# A nanobody against a Bacteroidota regulator of ribonuclease activity B domain-containing protein

The starting design was a nanobody (VHH) modelled against a regulator of ribonuclease activity B domain-containing protein from Bacteroidota. All structures were computed, and every statement about binding was inferred from them rather than measured.

Target sequence: MQTDLTQLKSIFIKMNEDGFDTKSSLKWSFYFIDTRKDKLELLFRELKDYNYVIEKFDFNKDDEWVLQVSKIDSLTPEKLHKRNIAFNELADFYDAKLYDGWDVEKL

Starting nanobody: QLQLVESGGGLVQAGGSLRLSCTASGSYAGMGWFRQGPGKEREFVAYIWVDDGNTYYADSVKGRFTISRDNAKNTLYLQMNSLKSEDTAVYYCAALRRLGNKYGLVWGKGTRVTVSS

The two are predicted to dock like this:
């Protein structure tokens, strides 16, 4: 998912209005998609070294594998923006179909 | 699961206009449009907050594109005027949904817009 920094700042304001304290530690999930499981397994081996864990790794009804990884983190709009850029580049490096974006969950 | 269904894409000549629609099931804090051109990353186009109706546009589309929402039909619109070849992309509807203990964007499957010279 690619959202510019100004849009991310607006999203963070809305999240805080809705009771998500973005200054606290939250569980951030990130999603990668490809038709082949092995590409996503290689991608995860790199993320594992940075303390990401698999939340879900399933084959969906659109004939695609979806890798959901997570990390407990305290992100700002600026940090998430850089993370989104880095994860798009990571997907390209492993020839995965796409980095599909993020969500966040309260602990 | 929130479902978003886009429509209105097609082939249009440069300088022309198109109107995209996105019908949503469920509730959300805001909705918007993103696009992905050939060989490019997905980029933000426009967004509207449901509670106050405030709108937000990427610089590349300001003055040419208008986002609006029909609350009664739960439908998001993108009016695209003065189209250029660089507007050629798959356009994705997205909704910012609070779902239980999670907050995140839900994506539609996209609708293709091709702008020919």
């Amino acid at each position: 998912m690619q959202t510019d920094l100004t849009q991310l700042k607006s999203i963070f304001i809305k999240m805080n209005e809705d009771g998500f304290d973005t200054k606290s530690s939250l569980k951030w999930s990130f999603y990668f998609i490809d038709t082949r499981k092995d590409k996503l397994e290689l991608l995860f081996r790199e993320l594992k070294d940075y303390n990401y864990v698999i939340e879900k790794f399933d084959f969906n009804k659109d004939d695609e594998w979806v890798l959901q990884v997570s990390k407990i983190d305290s992100l700002t709009p600026e940090k998430l923006h850089k993370r989104n850029i880095a994860f798009n580049e990571l997907a390209d490096f492993y020839d995965a179909k796409l980095y599909d974006g993020w969500d966040v969950e309260k602990l | 699961q929130l479902q978003l269904v886009e429509s209105g894409g097609g082939l249009v000549q440069a300088g022309g206009s198109l109107r995209l629609s996105c019908t949503a099931s469920g509730s959300y804090a805001g909705m918007g449009w993103f696009r992905q051109g050939p060989g490019k990353e997905r980029e933000f186009v426009a967004y509207i907050w449901v509670d106050d109706g405030n709108t937000y546009y990427a610089d590349s589309v300001k003055g040419r594109f208008t986002i609006s929402r029909d609350n009664a039909k739960n439908t998001l619109y993108l009016q695209m005027n003065s189209l250029k070849s660089e507007d050629t992309a798959v356009y994705y509807c997205a909704a910012l949904r609070r779902l239980g203990n999670k907050y995140g964007l839900v994506w539609g499957k996209g609708t293709r817009v091709t702008v020919s010279s």

Numbering runs sequentially along each chain, not by an antibody scheme. Target residues are labelled as such, and all others belong to the binder.

The nanobody lay along a helix near the target's N-terminus. Phe44 and Tyr47 rested against target Gln7, Trp49 covered target Ser10, Ile11 and Lys14, and Asp51 formed a salt bridge with that lysine. The CDR3 loop reached both the end of this helix and the target's C-terminal strand and tail. Arg98 and Tyr103 met target Asp18 and Phe20, while the backbones of Tyr103 and Asn101 hydrogen-bonded to those of target Val104 and Lys106, respectively.

## CDR3 between the helix and the strand

Tyr103Trp was scored against the starting design, and the predicted verdict was neutral. Like tyrosine, tryptophan lay against target Met15, Asp18 and Phe20, hydrogen-bonded to the aspartate and paired with the backbone of target Val104. It also reached target Lys14. Nearby, Arg98 gained a salt bridge to target Asp18 but lost its bond to that residue's backbone and its contact with target Phe20. The indole, another large ring with a hydrogen-bond donor, seemed able to do the phenol's job. The mutation was not kept.

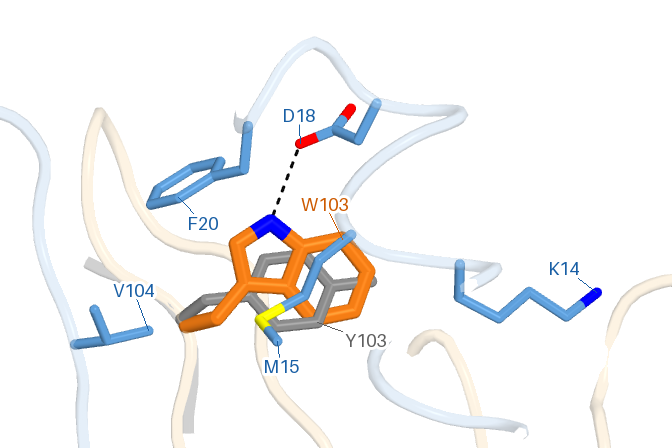
Tyr103Trp, with the old side chain in gray, the new one in orange, and target Lys14, Met15, Asp18, Phe20 and Val104 in blue. The close-ups each come from a single predicted structure, whose polar contacts are dashed; the text goes by what most predictions agree on, which may be fewer bonds.

Leu105Asn, applied to the starting design, yielded a binder predicted to be tighter. Leucine had only grazed target Thr3 and Trp102, and asparagine did no more with target Met1 and Trp102. A small polar group may have suited this loosely packed spot, but the contacts did not explain the gain. This variant became the parent sequence, the one on which further mutations were made and against which they were judged.

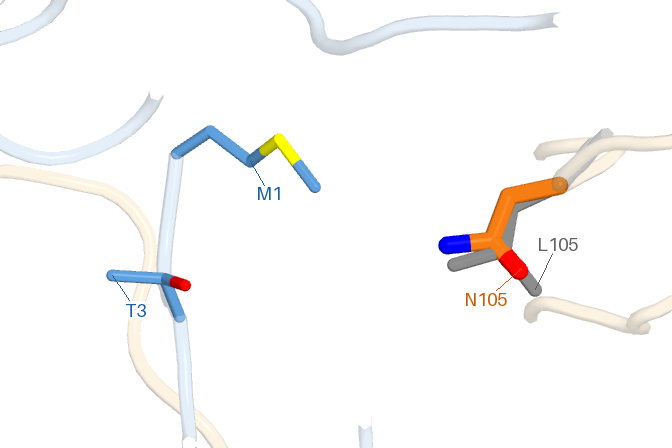
Leu105Asn beside target Met1 and Thr3.

Gly104Tyr likely favored complex formation, according to the prediction, and was carried forward. Glycine had brushed target Trp102 and Asp103, and the new ring made only slight contact with the aspartate. Elsewhere, Glu41 gained packing and a hydrogen bond with target Asn88, and Trp49 gained a hydrogen bond to target Ser10. Asn101 lost its side-chain bond to the backbone of target Lys106, and Tyr103 its packing against target Asp18. The benefit may have been indirect, since replacing glycine restricts a loop and can alter how the whole domain sits.

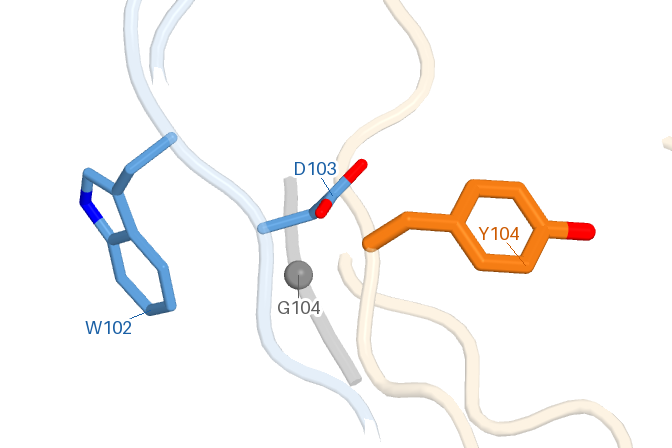
Gly104Tyr with target Trp102 and Asp103.

Lys102Tyr left the nanobody a much weaker predicted binder and was dropped. Lysine had lain across target Asp103 and Glu105, forming a salt bridge with the former. The variant could not be placed reliably on the target, so its contacts were unknown. A bulky neutral ring was probably a poor substitute for a flexible cation beside these acidic residues.

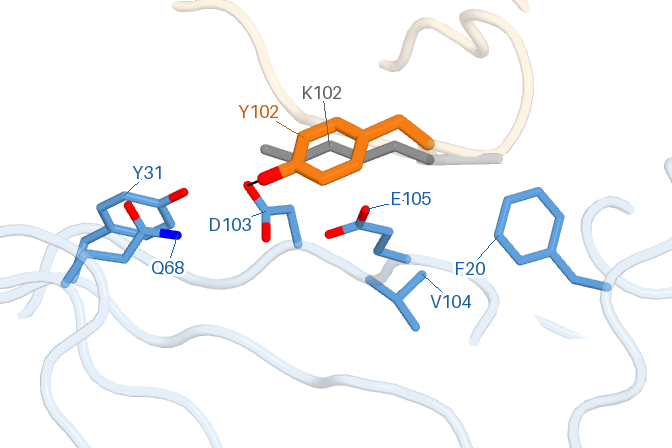
Lys102Tyr among target Phe20, Tyr31, Gln68, Asp103, Val104 and Glu105.

The computed consequence of Tyr103Asn was greatly weakened binding. In the parent sequence, tyrosine nestled against target Met15 and Phe20 while hydrogen-bonding to target Asp18. No dependable binding geometry emerged for the variant. Asparagine can donate a hydrogen bond, but it presumably lacked the reach and nonpolar surface to fill this site, and tyrosine stayed.

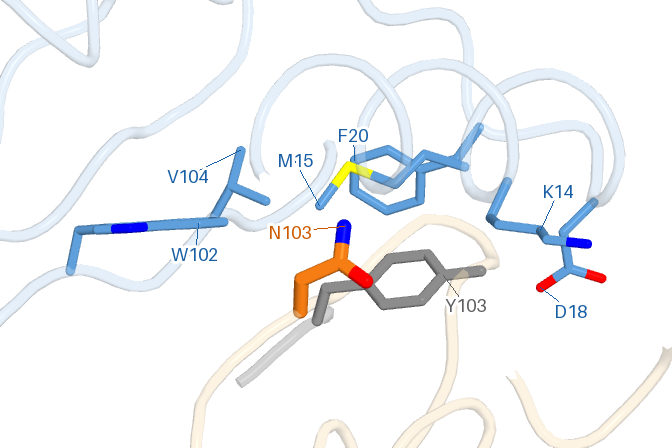
Tyr103Asn laid onto the earlier design's pose, near target Met15, Asp18, Phe20 and Val104.

## CDR3 around target Asp18 and the C-terminal residues

The modelled interaction between the target and the Asn101Tyr variant suffered badly. The backbone hydrogen bond with target Lys106 survived, but the packing that asparagine had made against that residue was gone. Backbone pairing was apparently not enough, and the rigid ring may have fitted poorly beside the target's tail. The parent sequence was unchanged.

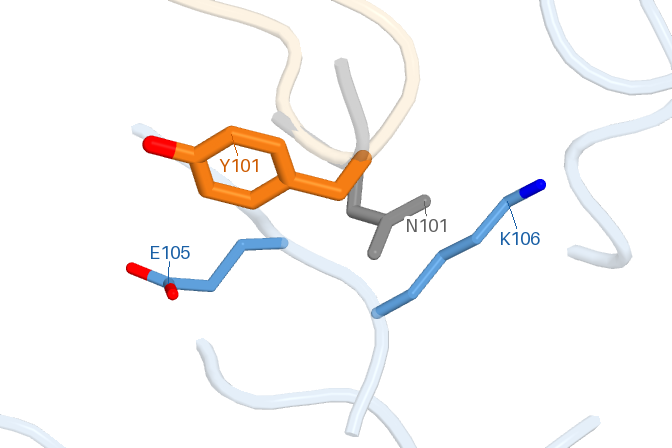
Asn101Tyr next to target Glu105 and Lys106.

For Arg98Asn, the computed verdict was neutral. Arginine had engaged target Asp18 through packing, a salt bridge and a hydrogen bond to its backbone, but had also sat near the positive charge of target Lys106. Asparagine simply hydrogen-bonded to target Asp18. Relief from repulsion may have offset the lost salt bridge, and a charge here did not appear essential. Arginine was retained.

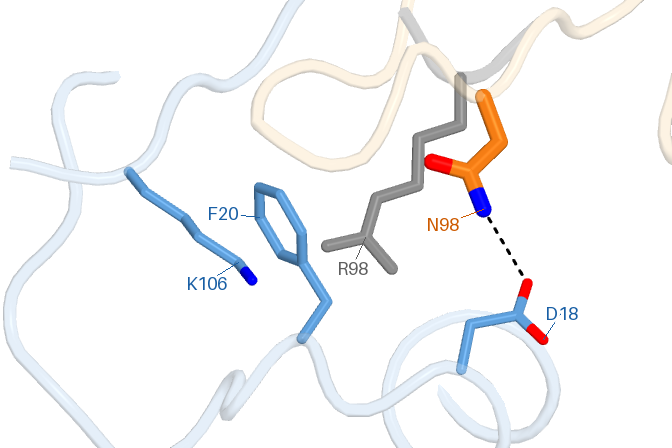
Arg98Asn with target Asp18, Phe20 and Lys106.

Applied to the parent sequence, Tyr103His yielded a far looser binder in the prediction and was rejected. The variant's position on the target was uncertain. Histidine is aromatic and can donate a hydrogen bond, but its smaller ring probably could not cover target Met15 and Phe20 and still reach target Asp18, as tyrosine had.

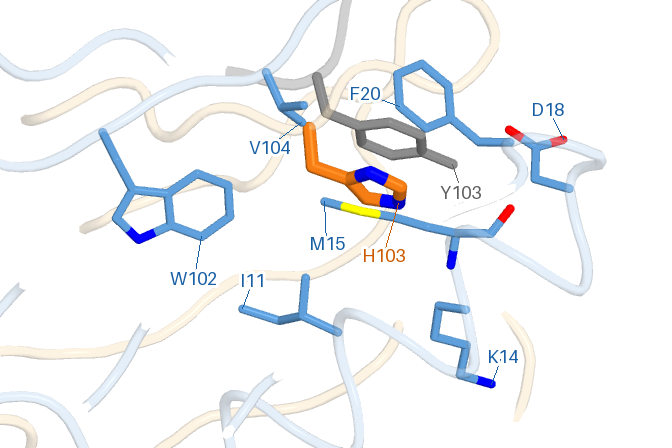
Tyr103His superimposed on the earlier design's pose, with target residues including Ile11, Met15, Asp18 and Phe20.

Asn105Leu, a return to the starting residue, was predicted to disfavor complex formation strongly. Asparagine had made only glancing contact with target Trp102, yet with leucine restored there was no trustworthy model of the complex. So light a contact did not account for the size of the loss. The result agreed with the earlier preference for asparagine, now with Tyr104 alongside, and Asn105 stayed.

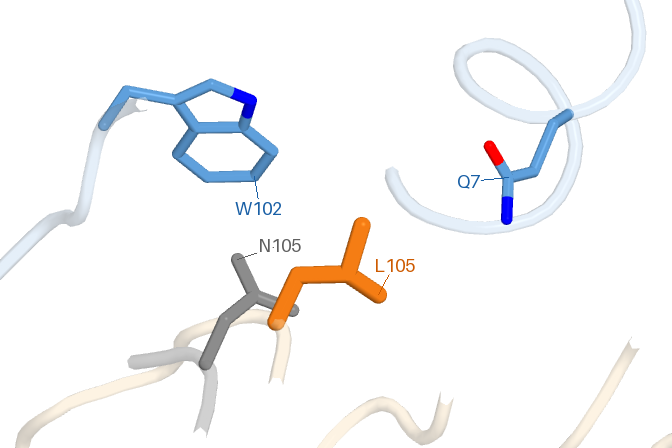
Asn105Leu near target Gln7 and Trp102.

Lys102Arg left the nanobody a weaker binder by computation and was not kept. Arginine still lay against target Asp103, but the salt bridge and the contact with target Glu105 disappeared, while Tyr103 regained packing against target Asp18. Since the charge was conserved, shape seemed to matter: lysine's compact ammonium group may have met the carboxylate more readily than a broad guanidinium could.

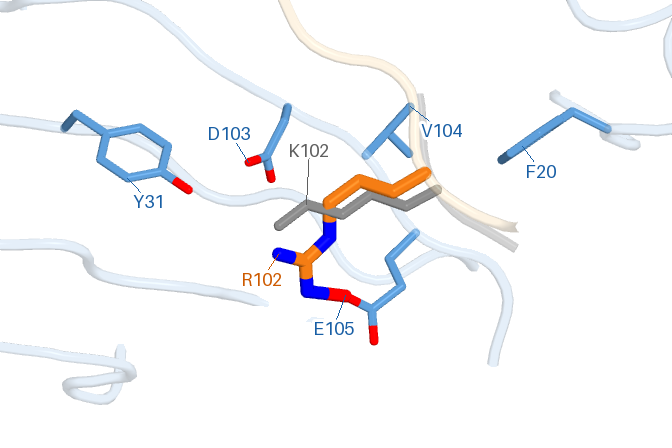
Lys102Arg among target Phe20, Tyr31, Asp103, Val104 and Glu105.

The predicted consequence of Asn101Arg was strengthened binding. Arginine preserved the backbone hydrogen bond and packing with target Lys106 and extended to target Glu105, while Tyr104 settled against target Asp103. A long, flexible side chain may have lain more comfortably along the tail, although it formed no salt bridge with the glutamate. Arg101 joined Tyr104 and Asn105 in the parent sequence.

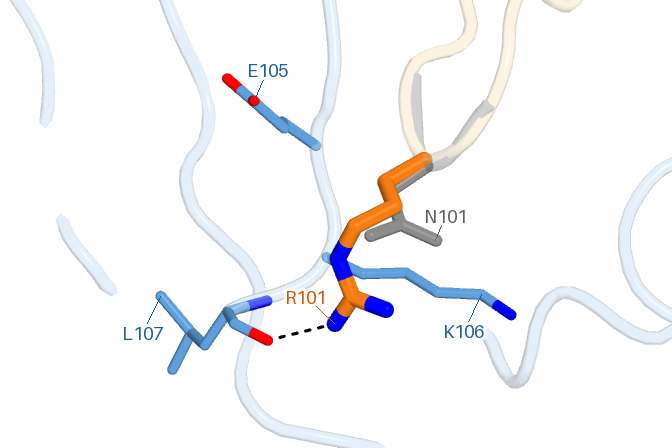
Asn101Arg alongside target Glu105, Lys106 and Leu107.

The interaction between the target and the Arg98Gly variant was predicted to suffer severely, and the mutation was discarded. Glycine removed the side chain that had held target Asp18, and the complex could no longer be modelled with confidence. Given that asparagine had been tolerated, the likelier cause was the loss of any side-chain hydrogen bond, or added loop flexibility, rather than the loss of charge.

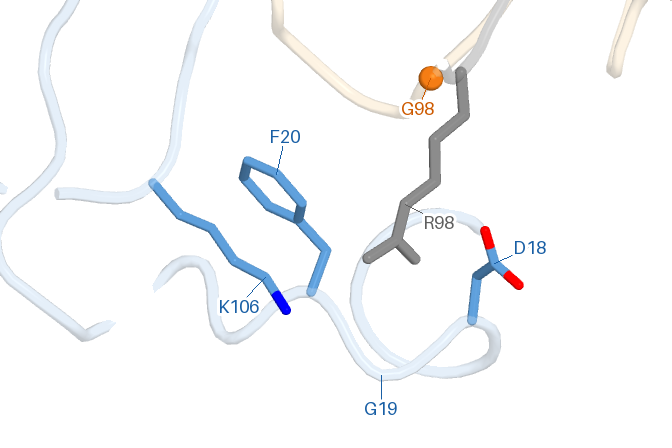
Arg98Gly placed on the earlier design's pose, beside target Asp18, Gly19, Phe20 and Lys106.

Tyr103Phe was scored, and the predicted verdict was a large loss. The mutation kept the ring that had met target Met15 and Phe20 and removed only the hydroxyl, yet the variant had no reliable placement. This suggested that the hydrogen bond to target Asp18, which tryptophan had also supplied, mattered greatly. Tyrosine remained.

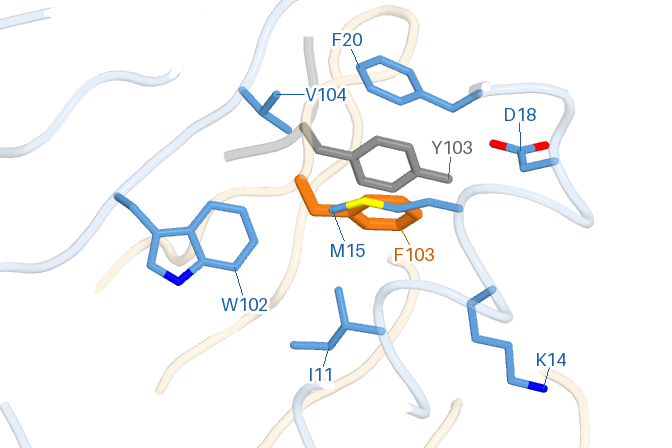
Tyr103Phe overlaid on the earlier design's pose, with target residues including Met15, Asp18, Phe20 and Trp102.

Arg101Glu, applied to the parent sequence, yielded a binder expected to be about equivalent, and was not adopted. Glutamate kept the backbone bond and packing with target Lys106 but lost touch with target Glu105, while Arg98 picked up contact with target Phe20. Tolerance of this charge reversal argued that neither a positive charge nor the contact with target Glu105 was required. With an acidic and a basic target residue side by side, a flexible side chain of either sign may have been acceptable.

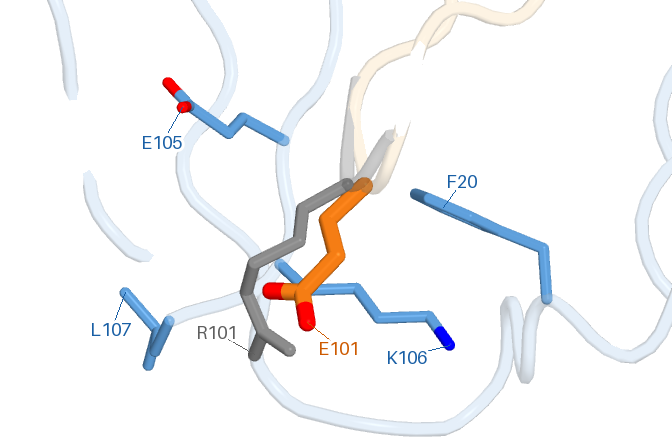
Arg101Glu with target Phe20, Glu105, Lys106 and Leu107.

Arg101Trp likely disfavored complex formation, by a wide computed margin, and was dropped. Tryptophan lost the contact with target Glu105 and kept the backbone bond and packing with target Lys106. Glutamate had done the same at no cost, so the contacts did not explain the difference. Together with the tyrosine variant, the result suggested that position 101 accommodated bulky aromatic rings poorly.

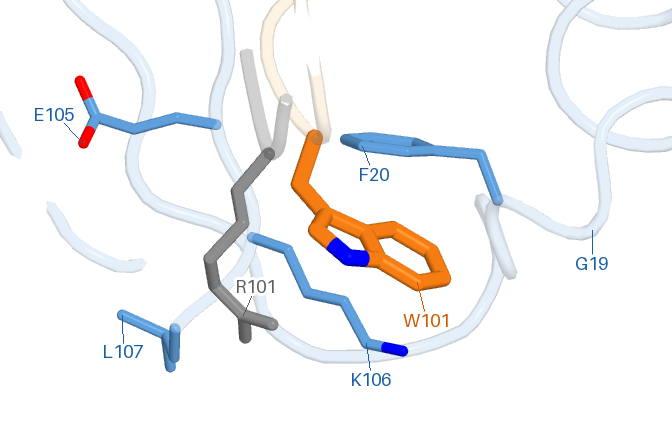
Arg101Trp near target Gly19, Phe20, Glu105, Lys106 and Leu107.

## The helix face from target Lys14 to Asp18

Tyr103Glu left the nanobody a far weaker predicted binder and was set aside. No convincing arrangement of the complex was found. In the parent's geometry, glutamate would have taken the ring away from target Met15 and Phe20 and offered target Asp18 a like charge in place of a hydrogen-bond donor, both plausible reasons for the loss.

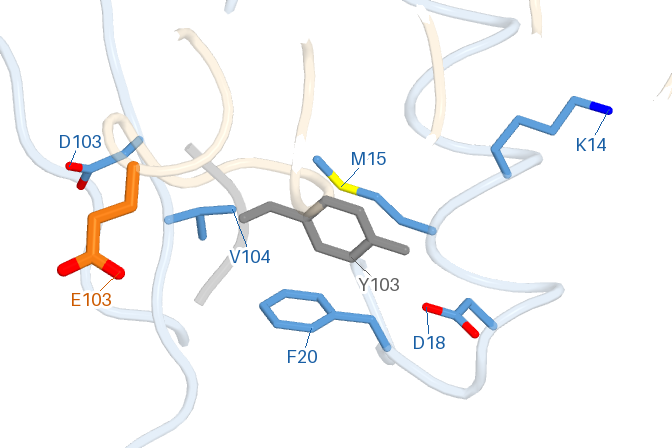
Tyr103Glu mapped onto the earlier design's pose, near target Lys14, Met15, Asp18 and Phe20.

The modelled consequence of Arg98Lys was sharply weakened binding, so arginine stayed. The variant's binding mode was too uncertain to show what became of the contacts with target Asp18. Arginine and asparagine both carry planar groups of hydrogen-bond donors, which may have suited that aspartate. Lysine lacks this geometry and would still have brought a positive charge near target Lys106.

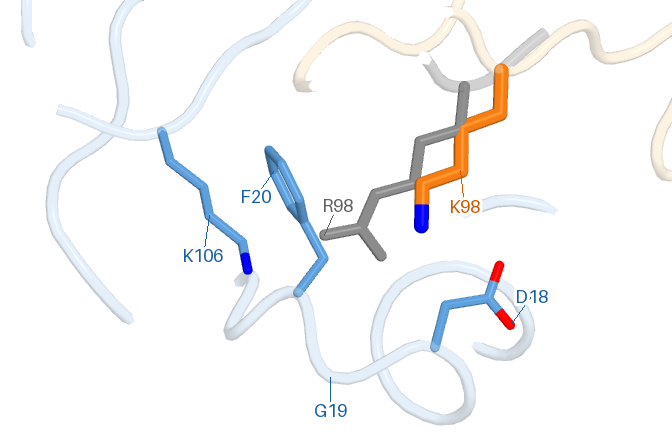
Arg98Lys beside target Asp18, Gly19, Phe20 and Lys106.

The computed interaction between the target and the Asp51Tyr variant suffered heavily, and the mutation was not kept. This CDR2 aspartate had rested against target Lys14 and formed a salt bridge with it, despite lying near the like charge of target Glu17. The tyrosine variant could not be positioned with any certainty. Losing the ion pair, or crowding the site with a ring, probably outweighed any relief from repulsion.

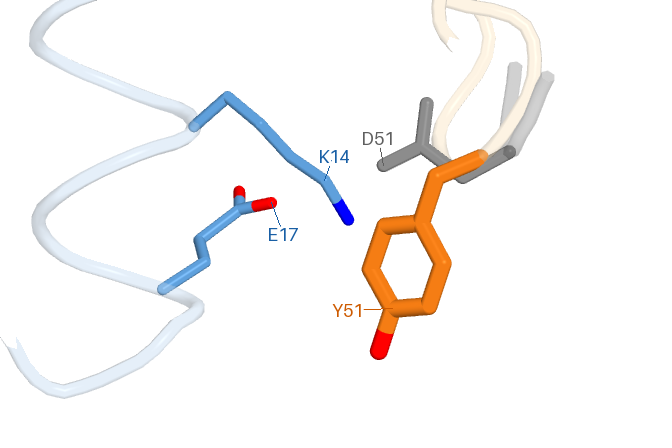
Asp51Tyr with target Lys14 and Glu17.

## The whole interface

The best design carried Asn101Arg, Gly104Tyr and Leu105Asn. It was predicted to bind far better than the starting design, and its interface was modelled with confidence.

Final nanobody: QLQLVESGGGLVQAGGSLRLSCTASGSYAGMGWFRQGPGKEREFVAYIWVDDGNTYYADSVKGRFTISRDNAKNTLYLQMNSLKSEDTAVYYCAALRRLGRKYYNVWGKGTRVTVSS

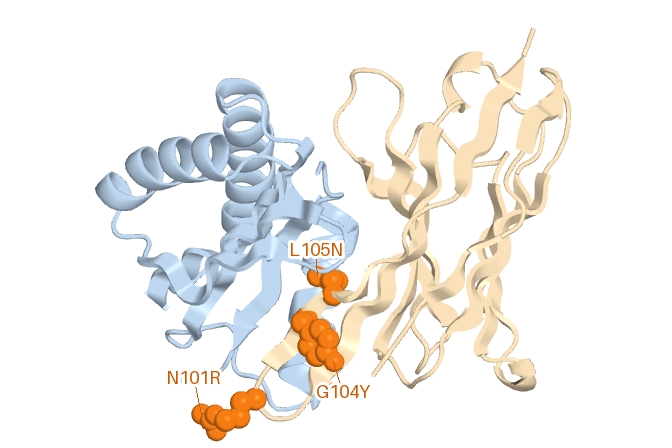
The final complex, with the target in pale blue, the binder in pale orange and the side chains that differ from the start as orange spheres.

In this model, Tyr104 lay against target Asp103, and Asn105 hydrogen-bonded to the backbone of target Trp102. Phe44, Tyr47, Trp49, Tyr56 and Leu96 lined the helix, and both Asp51 and Asp52 paired with target Lys14. The backbones of Arg42 and Phe44 bonded to that of target Gln2, and salt bridges joined Arg42 to target Asp100 and Lys109 to target Asp62. Of the positions along the helix and in the framework named here, only 51 was varied, so the importance of the rest was untested.

The predictions favored a binder that covered the helix with aromatic and nonpolar side chains, met target Lys14 with aspartate at position 51, and paired its CDR3 backbone with target Val104 and Lys106. At position 103 they favored a large aromatic ring able to cover target Met15 and Phe20 while donating a hydrogen bond to target Asp18, meaning tyrosine or tryptophan. Position 98 did best with arginine or asparagine bonded to the same aspartate, and position 102 with lysine facing target Asp103 and Glu105. Long, flexible arginine or glutamate suited position 101. Tyrosine at 104 and asparagine at 105 were also preferred, although their contacts did not fully show why.

The predictions disfavored smaller or donor-free side chains at 103, bulky rings at 51, 101 and 102, glycine at 98 and leucine at 105. They also gave reason to distrust seemingly conservative mutations at the polar contacts: Lys102Arg lowered predicted binding, and Tyr103Phe and Arg98Lys lowered it greatly.